Interviewer: The target is a VOC family protein from a Dehalococcoidia bacterium: MIVFEDIYHVGIIVPDIEAAMRELGSRFGVGWRDPSTANVLVRDHMGERMLSPRVTFCDQSTPIALELIEALPDTVWQCGEGSQLHHFGLYVDSVEEAIGDLGAGMTLEMAGLDRDGMLAGFCYVNDAVGVRMELVERGGLPPLKD

The starting minibinder is: MLAAILKRKKEEVILYFDEDDDGYPALPKIESKNGGYLSIFFKQILNLADSIDEAKEELKEFAENNGFTLEFKEVEQ

Predicted starting complex, target first:
Amino acid sequence: MIVFEDIYHVGIIVPDIEAAMRELGSRFGVGWRDPSTANVLVRDHMGERMLSPRVTFCDQSTPIALELIEALPDTVWQCGEGSQLHHFGLYVDSVEEAIGDLGAGMTLEMAGLDRDGMLAGFCYVNDAVGVRMELVERGGLPPLKD
Amino acid sequence: MLAAILKRKKEEVILYFDEDDDGYPALPKIESKNGGYLSIFFKQILNLADSIDEAKEELKEFAENNGFTLEFKEVEQ
Repeated sequence: MIVFEDIYHVGIIVPDIEAAMRELGSRFGVGWRDPSTANVLVRDHMGERMLSPRVTFCDQSTPIALELIEALPDTVWQCGEGSQLHHFGLYVDSVEEAIGDLGAGMTLEMAGLDRDGMLAGFCYVNDAVGVRMELVERGGLPPLKD
Repeated sequence: MLAAILKRKKEEVILYFDEDDDGYPALPKIESKNGGYLSIFFKQILNLADSIDEAKEELKEFAENNGFTLEFKEVEQ
């Protein structure tokens, strides 16, 4: 179930994460956590595969945080020459249930997988209007403002 | 129960994990200071590991790659 009040971040794809941290940090007066990467197992248009996105979040002082993701070609995290305002991120109780409830005109672009190959953790969906959303499973997660 | 304590200059995260009924690692609780955004990565590590020992090795790799210190402790409760 997608609920507007559960939006907690805006994601931006950037070609150079350190440069974006400097420029946007200066623009907005925010600091950043150090970038982090890890392997995530996903299913997307190329099948099941391991990807290693590199990400950071601003030091949050508001209800909505900024996320930067370094561009990764041939994935949902690709971008053109410059940066791309990319998605709203929001919590859901279950990625699998939320995907099962998608209406006409919405498409699944990528989903995280568990060890059994079931949809879990997070996913990216896009709608016919052209708005991308990242759905992130709630539960066991600390809030961004901790 | 096992606690993994990860620290970097701005983030502190404690992962509490144990075996589920089928013997696979489960992550019932995360505590963090500024590290909540990493929870997807930690869930992926625990979701994909076949054993507690594998989860520990993957967390060591995560910590090394991202500049965290890592300590494991056995905890009660």

All structures and binding outcomes here come from computed models of the complex, not from measurements. What does R8S do to the binder?

Designer: It ranks far lower than the start. R8, on the binder's first strand, lies against target D34 and hydrogen-bonds to its backbone and to target S36. With serine, the model cannot place the binder reliably, probably because so short a side chain cannot reach those partners.

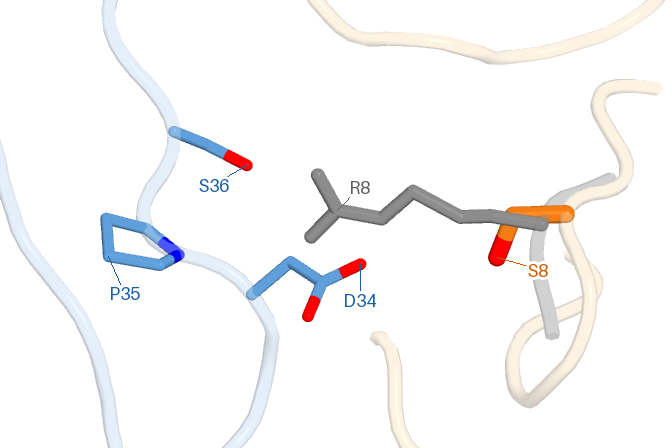
R8S beside target D34, P35 and S36, with the old side chain gray, the new one orange and target residues blue. Each close-up shows one of several predicted models, with close polar atoms joined by dashes; the text goes by what most predictions agree on, which may be fewer bonds.

Interviewer: What about K43L with N47Q, in the first helix?

Designer: This variant is also far less likely to bind, by the model, and has no dependable placement. Binder K43 only grazes target E137 and L141, while N47 rests against target D114 and hydrogen-bonds through its backbone to R115. Losing the charge or lengthening the amide could be responsible.

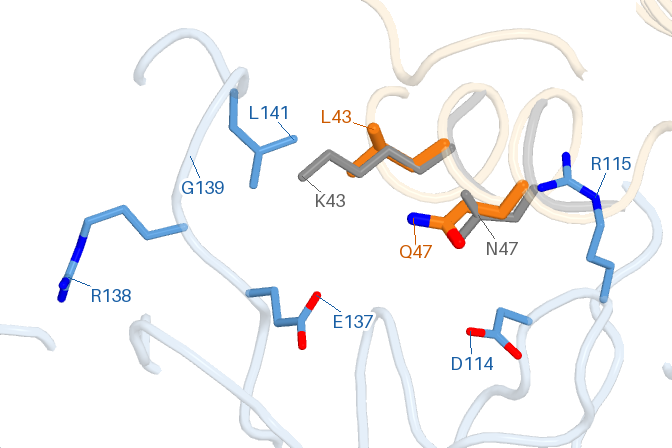
K43L and N47Q overlaid on the earlier pose, near target D114, R115, E137 and L141.

Interviewer: And F41Y, in the same helix?

Designer: It ranks lower. Binder F41 nestles among target S36, T37, A38, V40, P53 and V55. Tyrosine keeps only A38, V40 and V55, and binder I40 loses target V136. The added hydroxyl seems to fit this pocket poorly.

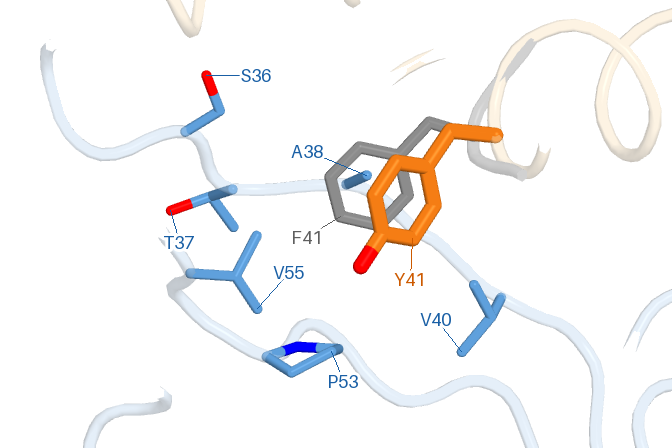
F41Y among target S36, T37, A38, V40, P53 and V55.

Interviewer: How does K43R with Q44M fare?

Designer: The pair ranks higher and becomes the parent, the design that further substitutions build on. Where lysine hardly reached, R43 lies against target L141 and hydrogen-bonds to the G139 backbone. M44 gives up glutamine's hydrogen bonds to the target backbone at L41 and L113, keeps V40, and adds G112 and F122. Binder I40 and L48 also gain packing against target G121 and M50, respectively.

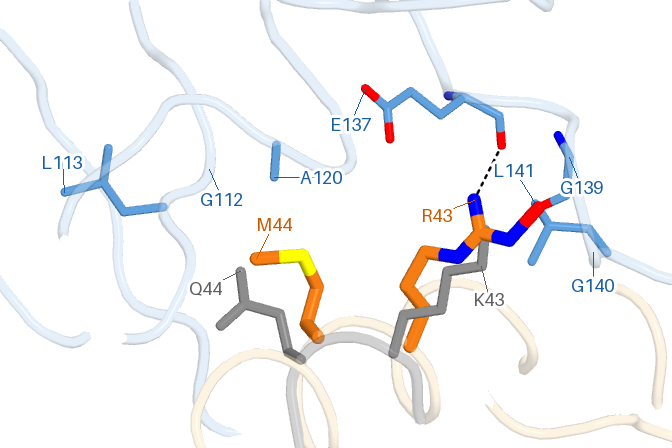
K43R and Q44M near target G112, L113, G139 and L141.

Interviewer: What if M44Q restores the glutamine?

Designer: That ranks lower than the parent. The backbone hydrogen bonds return, but the contacts with target G112 and F122 go. Since R43 stays, methionine itself contributes, apparently because nonpolar packing is worth more here than those bonds.

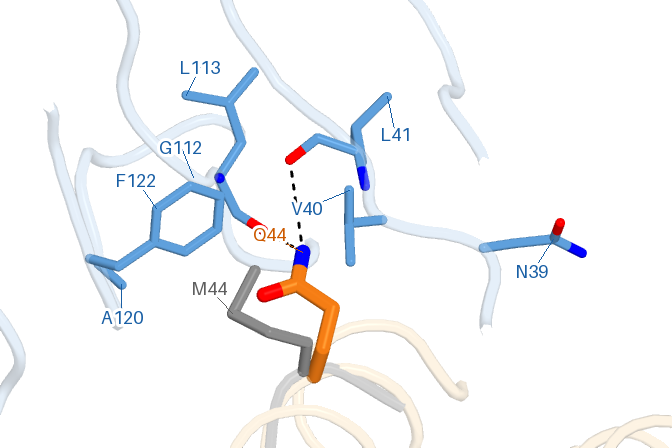
M44Q with target V40, L41, G112, L113 and F122.

Interviewer: What happens with E11Q, on the second strand?

Designer: Predicted binding becomes far less likely, with no convincing arrangement of the complex. Binder E11 only brushes target R33 and D34, so the contacts don't explain this. Its negative charge may matter near R33.

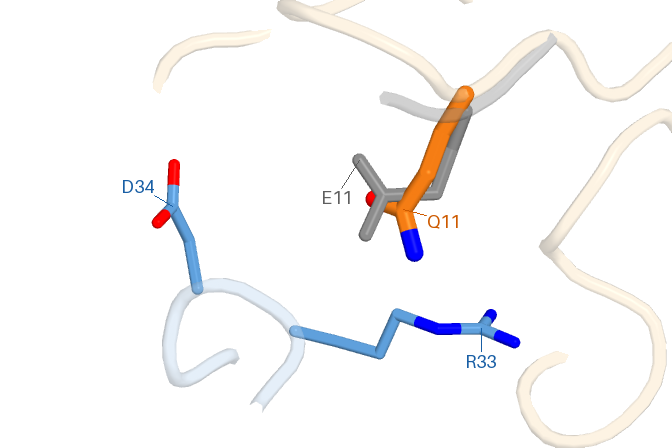
E11Q overlaid on the earlier pose, beside target R33 and D34.

Interviewer: And L46M, in the first helix?

Designer: It ranks about the same, so the parent stays. Either residue hydrogen-bonds to target R115 through its backbone, which plausibly lets one nonpolar side chain stand in for another. Binder R43 gains a salt bridge to target E137 without evident benefit.

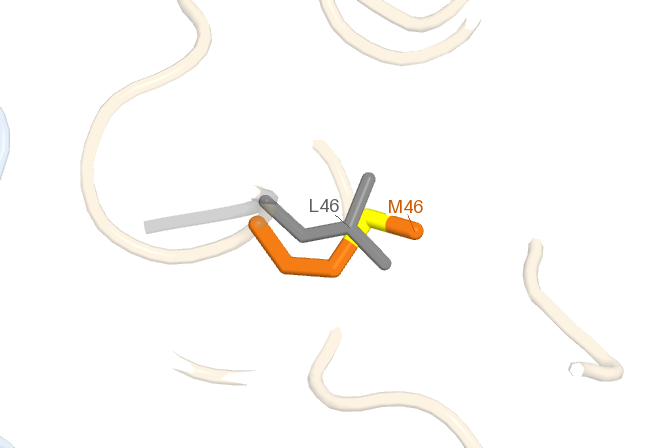
L46M, with no target residue close enough to be drawn.

Interviewer: How about S39H with F41Y?

Designer: The variant ranks lower. H39, in the first helix, touches target L141 and P142 just as serine does, while Y41 keeps only target A38 and V40 from its pocket. Tyrosine is the likelier cause, given its earlier result alone.

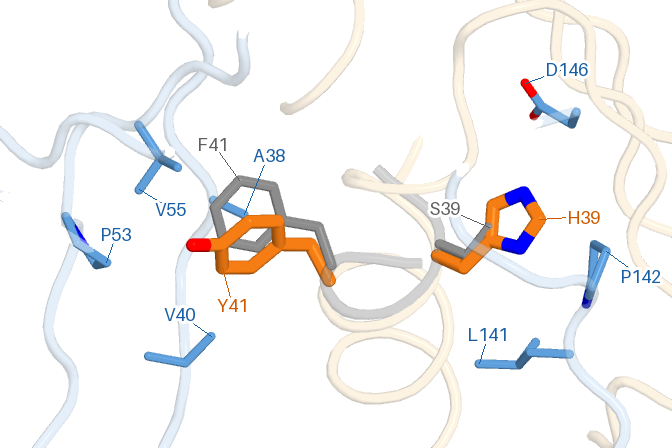
S39H and F41Y near target A38, V40, L141 and P142.

Interviewer: What does M44L do?

Designer: The ranking is essentially unchanged, and methionine stays. Leucine loses target G112 but still meets V40 and F122, suggesting that an aliphatic side chain of similar size is enough.

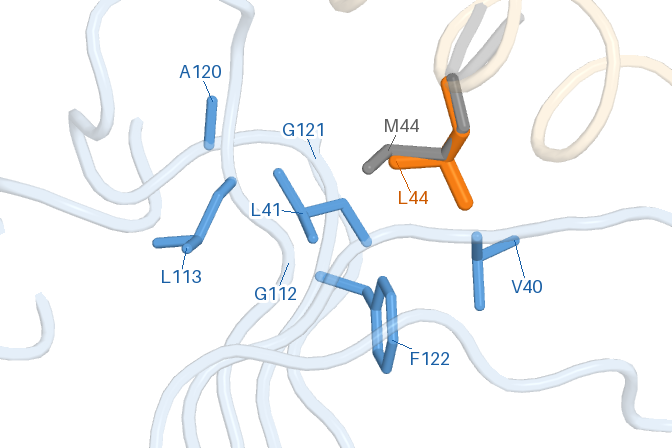
M44L with target V40, G112 and F122.

Interviewer: And M44F?

Designer: By the model, it is less likely to bind. Phenylalanine touches target V40 and F122 just as leucine does, so the contacts alone don't explain the difference. A bulky, rigid ring may suit this space less well than an aliphatic chain.

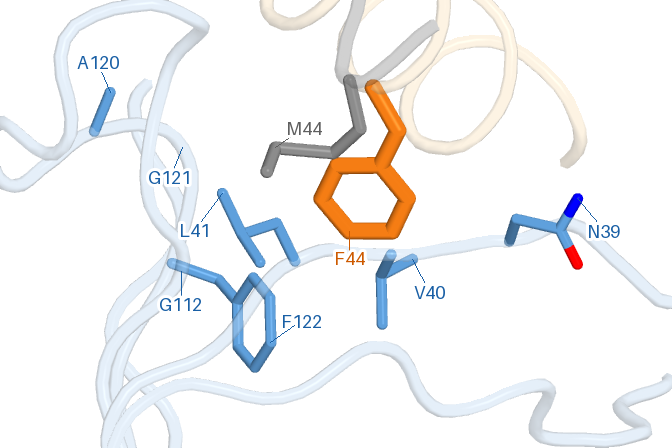
M44F with target V40, G112 and F122.

Interviewer: What comes of S39Y with R43E?

Designer: It ranks far lower, and the binder's position becomes uncertain. In the parent, S39 lies against target L141 and P142, and R43 donates a hydrogen bond to the target G139 backbone. Glutamate cannot donate that bond and may repel target E137, though the tyrosine's bulk could also contribute.

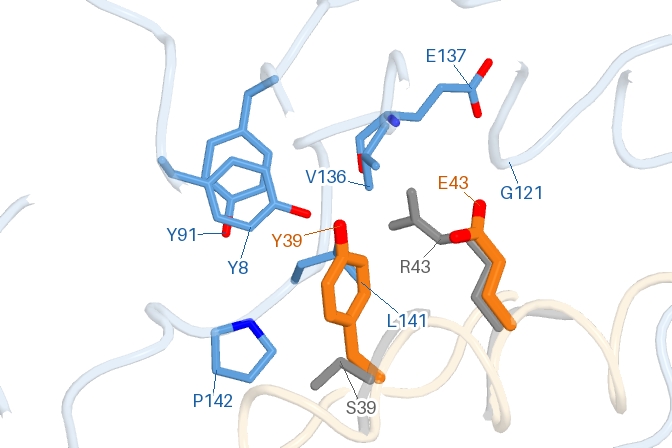
S39Y and R43E overlaid on the earlier pose, near target E137, L141 and P142.

Interviewer: And S39Y with M44Q?

Designer: This one ranks lower. Y39 keeps target L141 and trades P142 for G139, while Q44 again exchanges packing for backbone hydrogen bonds, which could account for the drop. The binder still docks with Y39, pointing to R43E as the main problem in the previous variant.

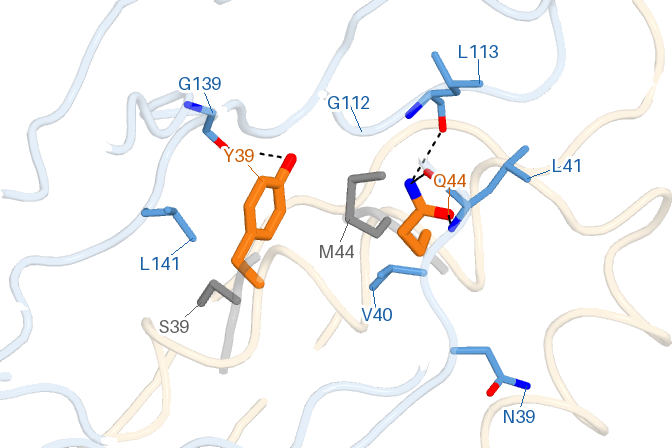
S39Y and M44Q near target V40, L41, L113, G139 and L141.

Interviewer: What about L46D?

Designer: The model makes it far less likely to bind and finds no trustworthy docking. Aspartate could in principle keep L46's backbone bond to target R115, so that contact is no explanation. Since methionine is tolerated, the binder may need a nonpolar residue here to support its own fold.

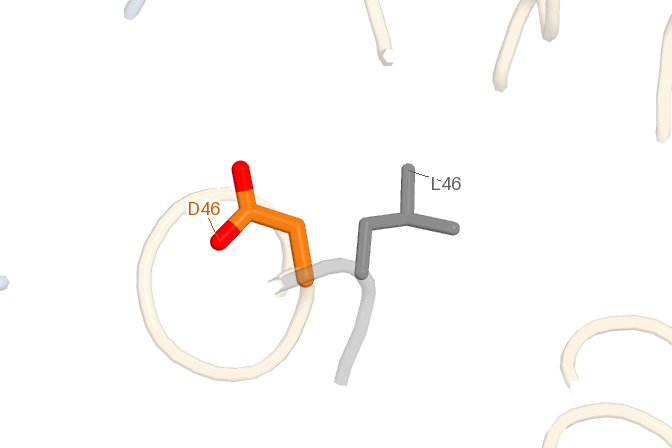
L46D overlaid on the earlier pose, with no target residue close enough to be drawn.

Interviewer: How does L38G, in the first helix, turn out?

Designer: It ranks about level with the parent and is not kept. Leucine skims target S36, and glycine skims R33. The binder shifts: its Y37 gains target Y8, while its N34 and G36 lose backbone hydrogen bonds to target D146. The gains and losses may roughly cancel.

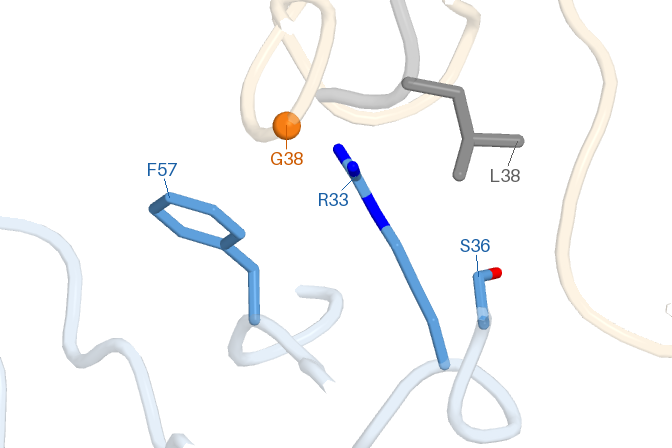
L38G near target R33, S36 and F57.

Interviewer: And N66E, in the second helix?

Designer: That ranks far lower, leaving no reliable model of the complex. Binder N66 sits against target S36 and hydrogen-bonds to the T37 backbone. Glutamate is longer, charged and lacks the amide's donor, any of which might spoil that fit.

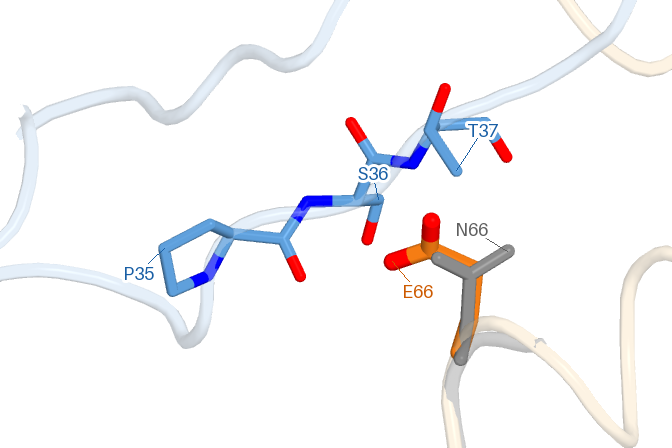
N66E overlaid on the earlier pose, beside target P35, S36 and T37.

Interviewer: What about N66Q?

Designer: It too ranks far lower, again without a clear placement. Glutamine keeps the neutral amide but shares glutamate's extra methylene. That suggests asparagine's length matters for meeting target S36 and T37.

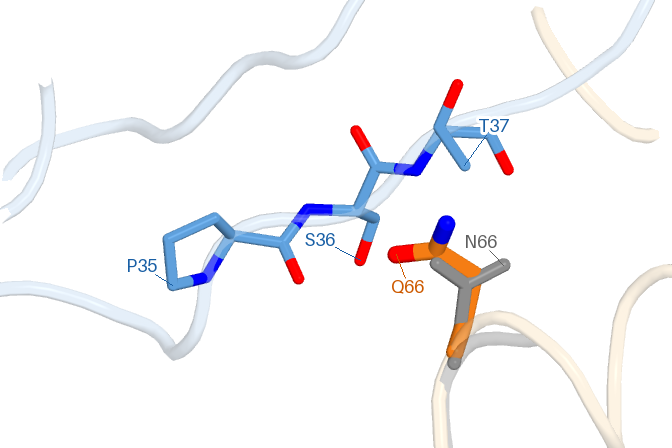
N66Q overlaid on the earlier pose, beside target P35, S36 and T37.

Interviewer: What does F41W do?

Designer: It ranks higher and becomes the parent. Tryptophan keeps all of phenylalanine's pocket contacts and adds a hydrogen bond to target S36, while binder R8 loses its own bond to that serine. Binder Y37 also gains target L144, and the binder's P25 backbone bonds to target R115. Unlike tyrosine, the indole appears to supply a polar group without sacrificing packing.

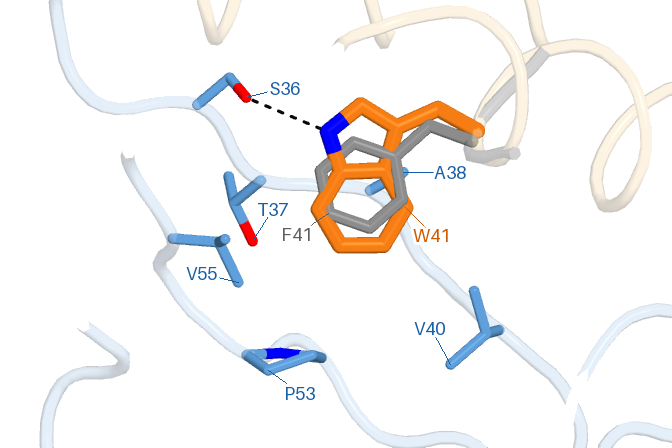
F41W among target S36, T37, A38, V40, P53 and V55.

Interviewer: Which design is best overall?

Designer: The one carrying F41W, K43R and Q44M, which ranks far higher than the start and has a confidently predicted interface: MLAAILKRKKEEVILYFDEDDDGYPALPKIESKNGGYLSIWFRMILNLADSIDEAKEELKEFAENNGFTLEFKEVEQ

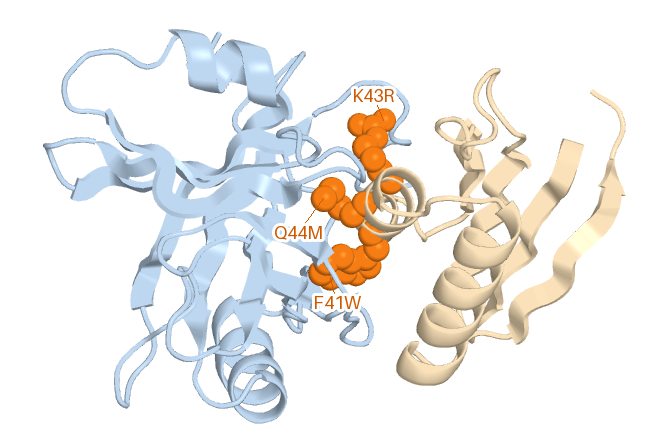
The final complex, with the target pale blue, the binder pale orange and side chains that differ from the start as orange spheres.

Interviewer: So what does this target want from a binder?

Designer: The predictions favor an interface centered on the binder's first helix. Position 41 does best with tryptophan, in the pocket around target S36, V40 and V55. Position 44 suits methionine or leucine, against target V40 and F122. Arginine at 43 reaches the target backbone at E137 and G139, although its benefit is never isolated.

Around that core, they favor keeping binder R8 by target D34, binder N66 by target S36 and T37, glutamate at 11 and a nonpolar residue at 46. Binder N47, beside target D114 and R115, may matter too, but it changes only as part of a pair. Position 38 tolerates glycine.

They argue against tyrosine at 41, glutamine or phenylalanine at 44, serine at 8, glutamine at 11, aspartate at 46, longer side chains at 66 and probably a negative charge at 43.